# Design review: an antibody Fv against a spider MD-2-related protein

The binder covered a patch of the MD-2-related lipid-recognition domain-containing protein from Araneoidea where strands expose leucine, methionine and isoleucine side chains. Loops carrying polar and acidic residues border this hydrophobic surface.

Target sequence: MYLKALFFALVINYAASEQVPFVPCKGQSAVLSVAITPCNSKQIEGWKTCLLPHESRVRVEAAVLAPFSASQLEVVASANLNGHTIPLPNSGSNPCLENITPGCPVKEDRMYIFTFHFDVLKYYPSGRMQILFLVRDKKSKRNIGCVKLPVVIRGH

Starting Fv: VH: EVQLVESGAEVKKPGASVKVSCKASGYTFTDSLITWVRQAPGQGLEWMGWIYPLLAVTNYAQRLQGRVTMTTDTSTSTAYMELRSLRSDDTAVYYCARLNFEKVKGRNLTLAPWGQGTLVTVSS VL: DIQMTQSPSSLSASVGDRVTITCRASQSIRTSVNWYQQKPGKAPKLLISAASNLQSGVPSRFSGSGSGTDFTLTISSLQPDDFATYYCQQGGIMPLTFGQGTKLEIK

A model of the two together, with the target as the first chain:
Amino acid sequence: MYLKALFFALVINYAASEQVPFVPCKGQSAVLSVAITPCNSKQIEGWKTCLLPHESRVRVEAAVLAPFSASQLEVVASANLNGHTIPLPNSGSNPCLENITPGCPVKEDRMYIFTFHFDVLKYYPSGRMQILFLVRDKKSKRNIGCVKLPVVIRGH
Amino acid sequence: EVQLVESGAEVKKPGASVKVSCKASGYTFTDSLITWVRQAPGQGLEWMGWIYPLLAVTNYAQRLQGRVTMTTDTSTSTAYMELRSLRSDDTAVYYCARLNFEKVKGRNLTLAPWGQGTLVTVSS
Amino acid sequence: DIQMTQSPSSLSASVGDRVTITCRASQSIRTSVNWYQQKPGKAPKLLISAASNLQSGVPSRFSGSGSGTDFTLTISSLQPDDFATYYCQQGGIMPLTFGQGTKLEIK
């Protein structure tokens, strides 16, 4: 992992970026990798799972091979807790503003890095949760990329 | 015509590092991922990871995390794979291959063409 | 990760025989299976993409079929040039995974 901007990652407990497994959404996924920063991972039921403290800000970076060209995109973001789905605050946002490298429009068969931030609010229950991140064409509602990420929320 | 040409065979001792090169021609180097795959003698194919040259984004097989680094030099259209802390079970032929996206119902990722392979022998 | 299981692991056949090699995915990957041929000392060569799409320059005696979890590579009339190891690979979901290979030998 080349987070050289964080090269002062002191031995004193700064969590590093980690590549993690992910669950593709319905159908086959255009997503080629996911990295989470910070991630203090553990193996949980055969999955490398990030442990995310309350009151932390988490960066999720997804490498996506665009399945078609699109210029107007939207984010769908939610959490699933025991079968119950809750929309996340960044749902409905325009990722073209600051969340896509190198930027919009996305072109078919080109790779893009989608960056999402997730704030682990203090009232989120501790325990397992699955986070959905989806980017889709705003007009057609066709998915550009979609992942489900199992994570664990924990106290300090 | 698309071609990938790898560097020559190497003999290494345990604990050393090796860096294999893969020079691409016949396409726009930054448009496609380069994938690395290795094959131990008499064994099957093991995916090692890929690099996207345009953004220098990588993804590595979990078993190799911490020991492998993939890089590119876009001015020479060359990809590199470095494997550190070599062990005898790292003896293998190392291939680079271009990763292609095929649009069918759903998605399909293929590897073509392949480099000719680089034998790396790790022995005491 | 999606496991790809090939069978048989090896096969002896004569020139002119019809040969069938199978590959099973641990979960559905629709038609996202590719077939490679590898001769000793050579790199793998893509023969068939997306279960049934024959690559340019590959003889028409090669064919592929299947969807979901079960896939087949068929050589209709085996030729001397076809003795090699064959690999299936799923290309639908990262990470990419290969079958263990099927060695096709002359009887």

Residues are numbered sequentially along each chain, not by an antibody convention. All structures and binding effects described here were computed, and none was measured.

## 1. Heavy-chain S32R/F101L with light-chain R30Y

This candidate came out ahead of the starting design in the prediction and became the current lead. Heavy-chain R32 formed a salt bridge with target D109, where serine had made no lasting contact. Heavy-chain F101 had rested on target L65 and D109, whereas leucine lay against A30, L65 and P67, a more uniformly nonpolar setting. Light-chain position 30 had no stable contact before or after, and heavy-chain R107 lost its hold on target A30 and L65. Better matching of charged and hydrophobic surfaces may explain the gain, but no substitution was isolated.

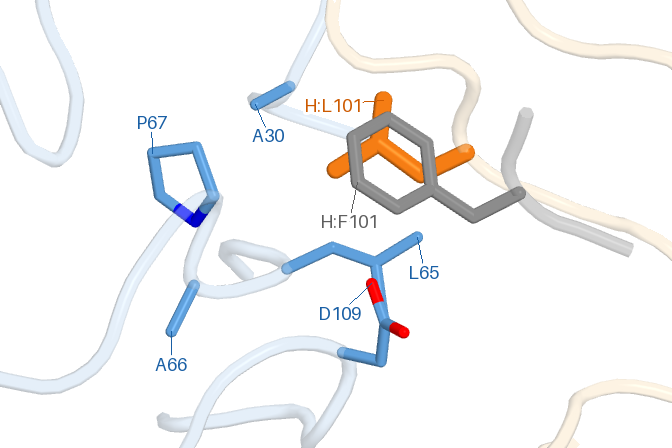
Heavy-chain F101L, with the old side chain in gray, the new one in orange, and target A30, L65, P67 and D109 in blue. In every panel, a dashed line is a polar contact in that particular model; some don't hold up in repeat predictions, and the text doesn't count them.

## 2. Heavy-chain L33I

Computed binding held level with L33I, and the current lead stayed. Isoleucine kept the leucine's contacts with target L65 and M111 but lost the one with L32, suggesting some tolerance for different aliphatic shapes.

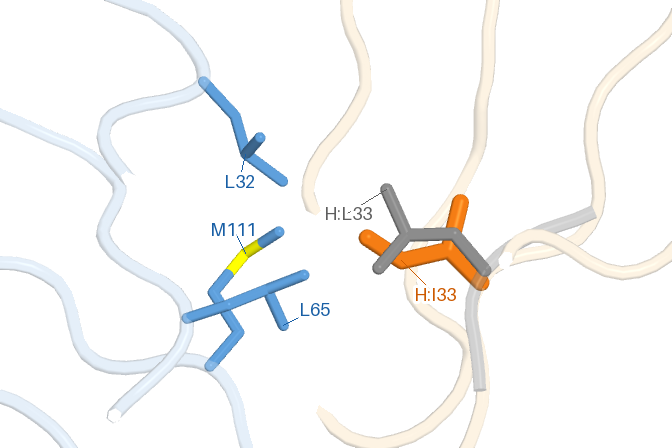
Heavy-chain L33I beside target L32, L65 and M111.

## 3. Heavy-chain T58K/L109A

The pair was far inferior by the score. Heavy-chain L109 had covered target L32, which alanine no longer reached. Heavy-chain position 58 lost its backbone hydrogen bond to target Q19, although heavy-chain Y60 picked one up. The salt bridge from heavy-chain R32 to target D109 also disappeared. Lost hydrophobic cover is a plausible cause, but the two substitutions could not be separated.

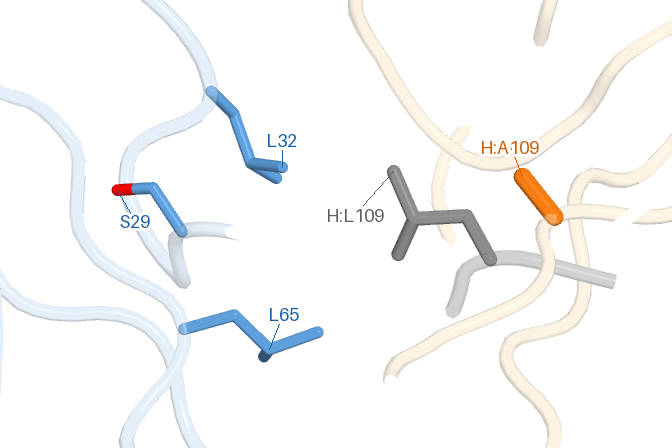
Heavy-chain L109A near target S29, L32 and L65.

## 4. Light-chain M94L

Computed binding went down sharply with M94L. Both side chains lay against target L32, so the local contact did not explain the drop. Elsewhere, heavy-chain L33 came away from target L32 and L65, and heavy-chain R107 lost a hydrogen bond to the target N143 backbone. Branched leucine may have disturbed packing that flexible methionine allowed.

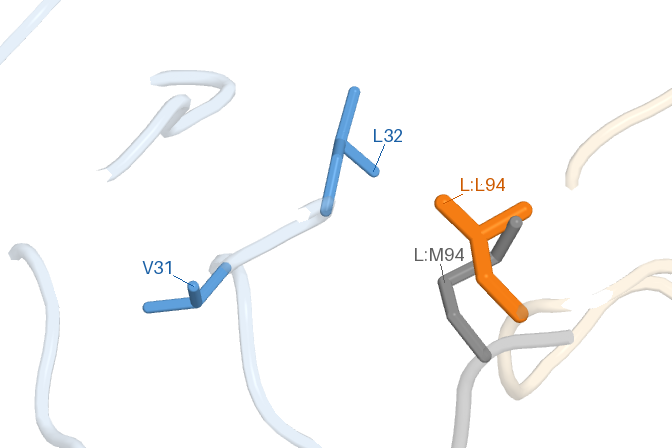
Light-chain M94L next to target V31 and L32.

## 5. Heavy-chain R107T

R107T was superior by the score and was carried forward. Arginine had stretched across target Q28, P67, N143 and I144, with its own backbone bonded to S29. Threonine kept that backbone bond, nestled against target S29 and added a hydrogen bond to its main chain. A compact residue may fit this loop at less cost than a long, flexible one.

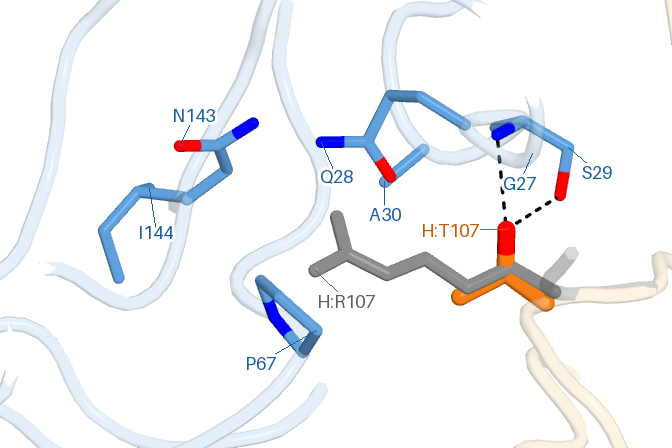
Heavy-chain R107T with target Q28, S29, P67, N143 and I144.

## 6. Light-chain G92Y

The prediction barely moved with G92Y, which was not adopted. Glycine had only grazed target Q28 and S29. Tyrosine lay against target P24 and G27 and bonded to S29 through its backbone, while light-chain I93 reached target F22. The added contacts brought no clear benefit.

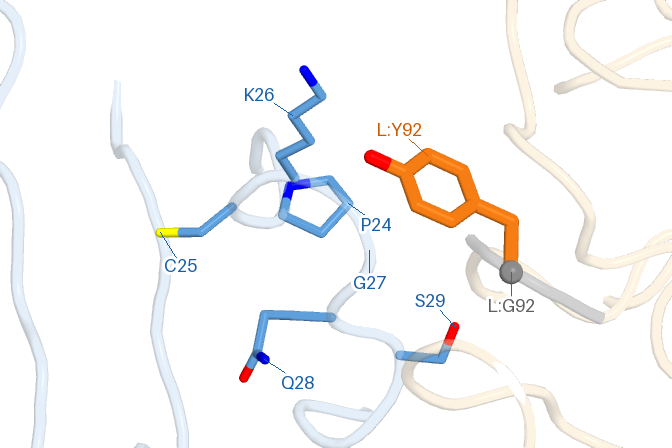
Light-chain G92Y along the target loop from P24 to S29.

## 7. Heavy-chain T107L

T107L roughly tied with the current lead, so threonine remained. Leucine exchanged the hydrogen bonds with target S29 for packing against S29, A30 and P67. Nonpolar contact apparently made up for the lost polar interactions.

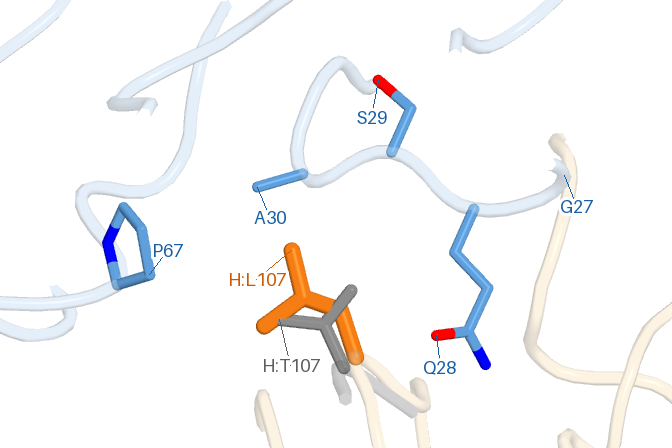
Heavy-chain T107L beside target S29, A30 and P67.

## 8. Heavy-chain R32D/Y52V/T107Y

This candidate was expected to be a much weaker binder. It could not be placed reliably on the target, leaving its new contacts unknown. In the current lead, heavy-chain R32 paired with target D109, heavy-chain Y52 held target R110 and M111, and heavy-chain T107 bonded to target S29. An aspartate facing D109 could be repelled, though any of the substitutions may have contributed.

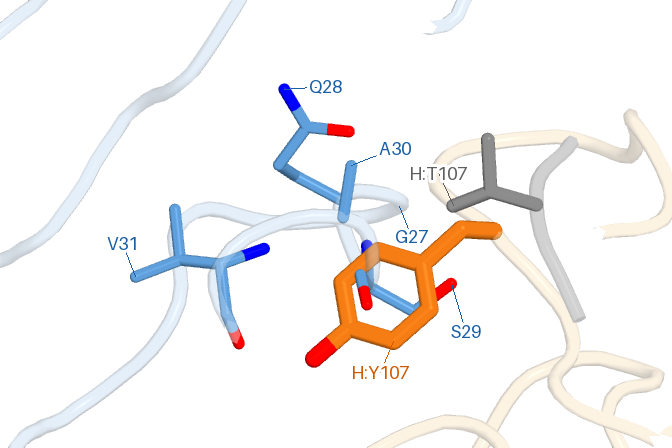
Heavy-chain T107Y laid onto the earlier design's pose, with target G27 through V31.

## 9. Heavy-chain Y52V

On its own, Y52V came out far behind in the prediction. Valine still touched target M111 but lost the tyrosine's hydrogen bond to that residue's backbone and its contact with target R110. Neighbouring heavy-chain V57 also lost M111. Valine probably lacked both the reach and the polar tip this site favored, and the substitution could account for much of the previous candidate's decline.

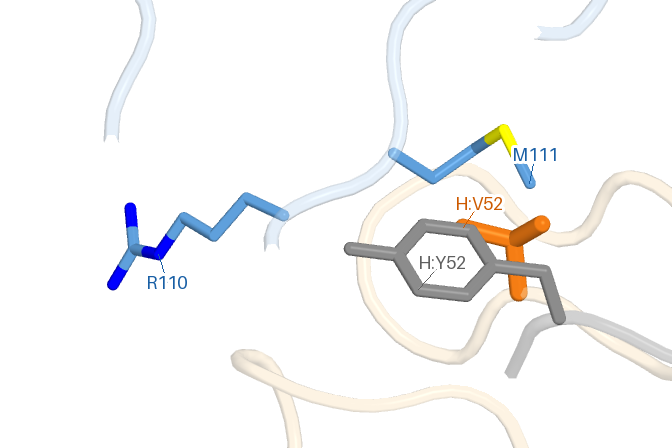
Heavy-chain Y52V facing target R110 and M111.

## 10. Heavy-chain K103I/G106L/T107L

Computed binding fell steeply with these substitutions, and no dependable pose emerged. Heavy-chain K103 had formed salt bridges with target E108 and D109, which isoleucine cannot do. Heavy-chain G106 had only brushed target G27, but glycine may have permitted a loop shape that leucine resists. Since T107L alone had been neutral, suspicion fell on the other two substitutions or on the combination.

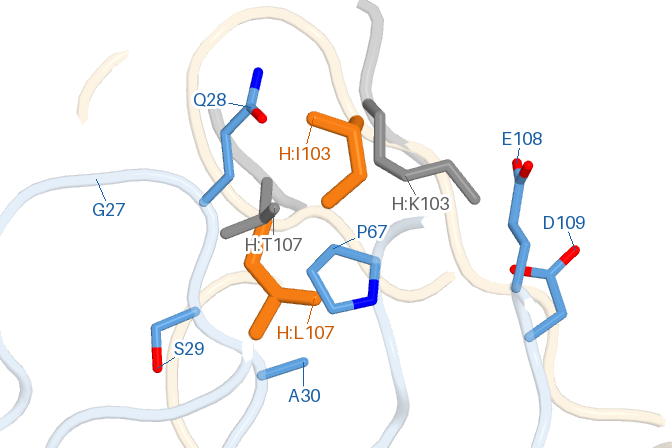
Heavy-chain T107L and K103I with target S29, A30, P67, E108 and D109.

## 11. Heavy-chain Y52F with light-chain G92S

By the score, this candidate was inferior to the current lead. Phenylalanine preserved the packing against target R110 and M111 but, lacking a hydroxyl, lost the bond to the M111 backbone. Light-chain S92 gained a backbone bond to target S29, while heavy-chain T58 lost its bond to target Q19. The result suggested a role for the tyrosine hydroxyl, although Y52F was not tested alone.

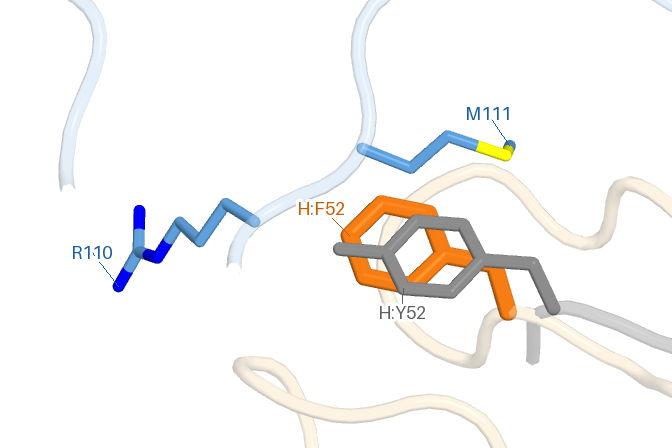
Heavy-chain Y52F beside target R110 and M111.

## 12. Heavy-chain L33Y/G106F with light-chain I93V

The prediction put this combination far behind, and its placement was too uncertain to read contacts from. Heavy-chain L33 had sat among target L32, L65 and M111, heavy-chain G106 near target G27, and light-chain I93 against target P24. The new aromatic rings may have crowded the interface.

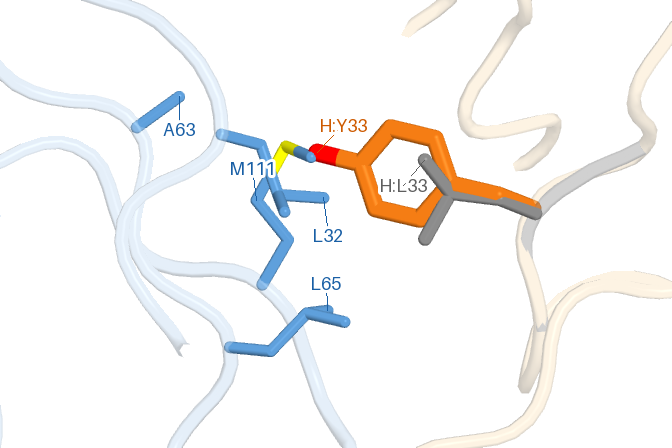
Heavy-chain L33Y laid onto the earlier design's pose, with target L32, A63, L65 and M111.

## 13. Heavy-chain L33V with light-chain G92Y

Computed binding went up with this pair, which became the current lead. Valine only skimmed target L32, L65 and M111, where leucine had packed, and heavy-chain L99 now met target L32. Light-chain Y92 added packing against target P24 and a backbone bond to S29, and light-chain I93 gained target F22. G92Y alone had been neutral, so the gain seemed to need L33V, by itself or in combination. The smaller side chain may have let its neighbours settle closer.

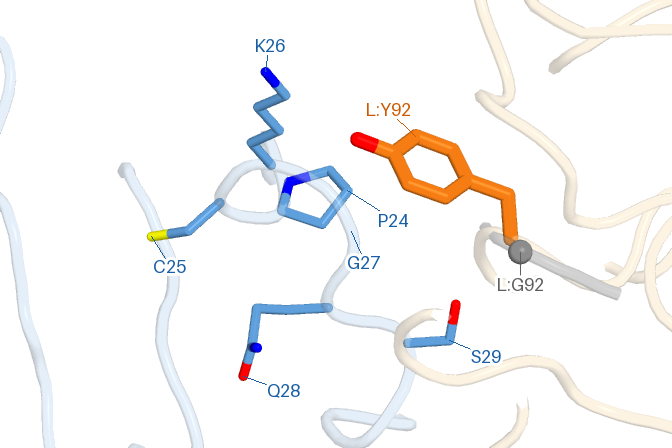
Light-chain G92Y with target P24, G27, Q28 and S29.

## 14. Heavy-chain V33F with light-chain I93F

A much weaker binder was expected from these two phenylalanines. Heavy-chain F33 pressed against target L32, L65 and M111, but heavy-chain R32, L99 and L101 lost packing with target D109, L32 and A30, respectively. Light-chain F93 kept target P24 and lost F22. A ring at heavy-chain position 33 may have displaced its neighbours, though the light-chain substitution could share the blame.

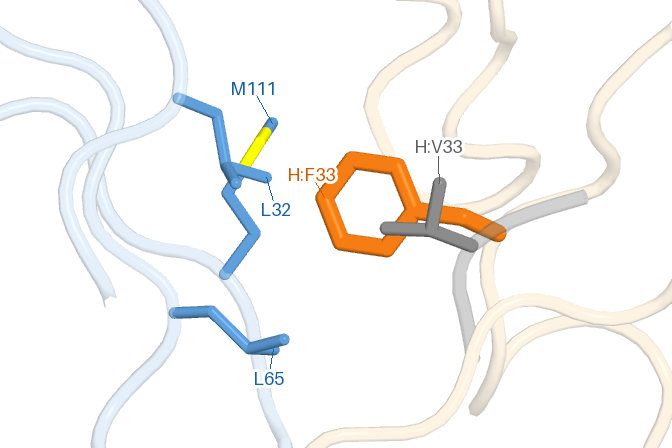
Heavy-chain V33F among target L32, L65 and M111.

## 15. Heavy-chain R32F/L99F/L101G

This candidate proved far inferior by the score. Heavy-chain F32 touched target R110 instead of forming the salt bridge with D109, and heavy-chain F99 kept the contact with target L32. Glycine at heavy-chain position 101 gave up the leucine's packing against target A30, L65 and P67. Losing a charge pair and hydrophobic cover together probably mattered, in unknown proportions.

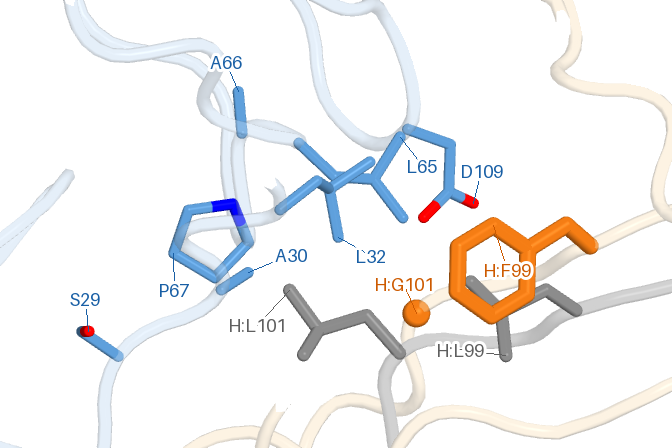
Heavy-chain L101G and L99F with target A30, L32, L65, P67 and D109.

## 16. Heavy-chain V33L/T107H

Computed binding was essentially unchanged, and neither substitution was kept. Leucine restored packing against target L32, L65 and M111, while heavy-chain L99 lost target L32. Histidine retained part of the threonine's hydrogen bonding to target G27 and S29 and lay against Q28, S29 and P67. Either the effects offset each other or both were small.

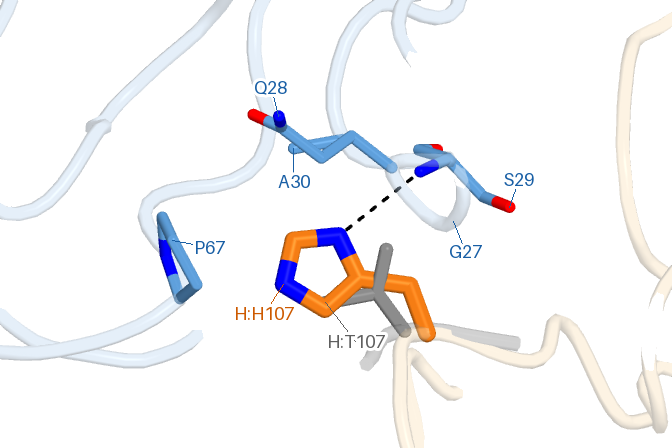
Heavy-chain T107H near target G27, Q28, S29 and P67.

## 17. Heavy-chain N108G with light-chain G91D/I93Y

These substitutions came out about even in the prediction, leaving the current lead in place. Heavy-chain position 108 hardly reached target S29 in either form. Light-chain D91 kept the bond to S29, which ran through the binder's backbone. Light-chain Y93 held target P24 but lost F22, which light-chain M94 picked up, and light-chain Y92 traded its bond to target S29 for one to the P24 backbone. This edge of the interface appeared able to rearrange at little cost.

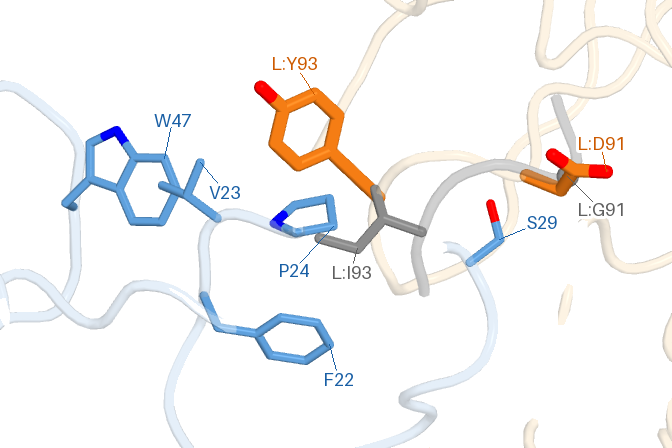
Light-chain I93Y and G91D with target F22, P24 and S29.

## The final design

Candidate 13 was the best overall and came out far ahead of the starting design in the prediction. It carried heavy-chain S32R/L33V/F101L/R107T and light-chain R30Y/G92Y.

Final Fv: VH: EVQLVESGAEVKKPGASVKVSCKASGYTFTDRVITWVRQAPGQGLEWMGWIYPLLAVTNYAQRLQGRVTMTTDTSTSTAYMELRSLRSDDTAVYYCARLNLEKVKGTNLTLAPWGQGTLVTVSS VL: DIQMTQSPSSLSASVGDRVTITCRASQSIYTSVNWYQQKPGKAPKLLISAASNLQSGVPSRFSGSGSGTDFTLTISSLQPDDFATYYCQQGYIMPLTFGQGTKLEIK

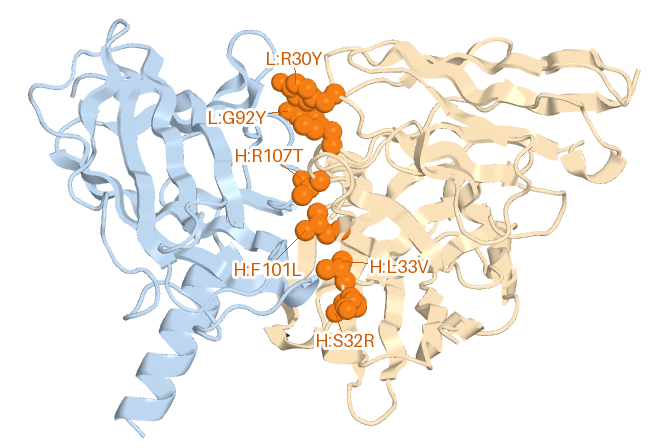
The final complex, with the target in pale blue, the binder in pale orange and the side chains that differ from the start as orange spheres.

## What this target wants from a binder

The predictions favored closely fitted hydrophobic cover over target L32, L65 and M111. Heavy-chain W50, V57, L99, L101 and L109 supplied it together with light-chain M94, where even leucine was costly. Heavy-chain position 33 accommodated valine, leucine or isoleucine. At heavy-chain position 52, tyrosine fared best, probably because it both packed against target R110 and M111 and bonded to the M111 backbone.

Around that core, the favored designs matched the target's charges, with heavy-chain R32 and K103 facing the acidic E108 and D109 patch and heavy-chain D31 facing target R110. The target loop from P24 to S29 was more permissive. Threonine outdid arginine at heavy-chain position 107, with leucine comparable and histidine tolerated in a pair. Light-chain Y92 was part of a gain only alongside heavy-chain V33.

The predictions argued most directly against heavy-chain Y52V and light-chain M94L. On the less certain evidence of combined substitutions, they also favored avoiding aromatic rings at heavy-chain position 33, bulky replacements for heavy-chain G106, truncation of heavy-chain L101 or L109, and loss of the positive charge at heavy-chain position 32 or 103.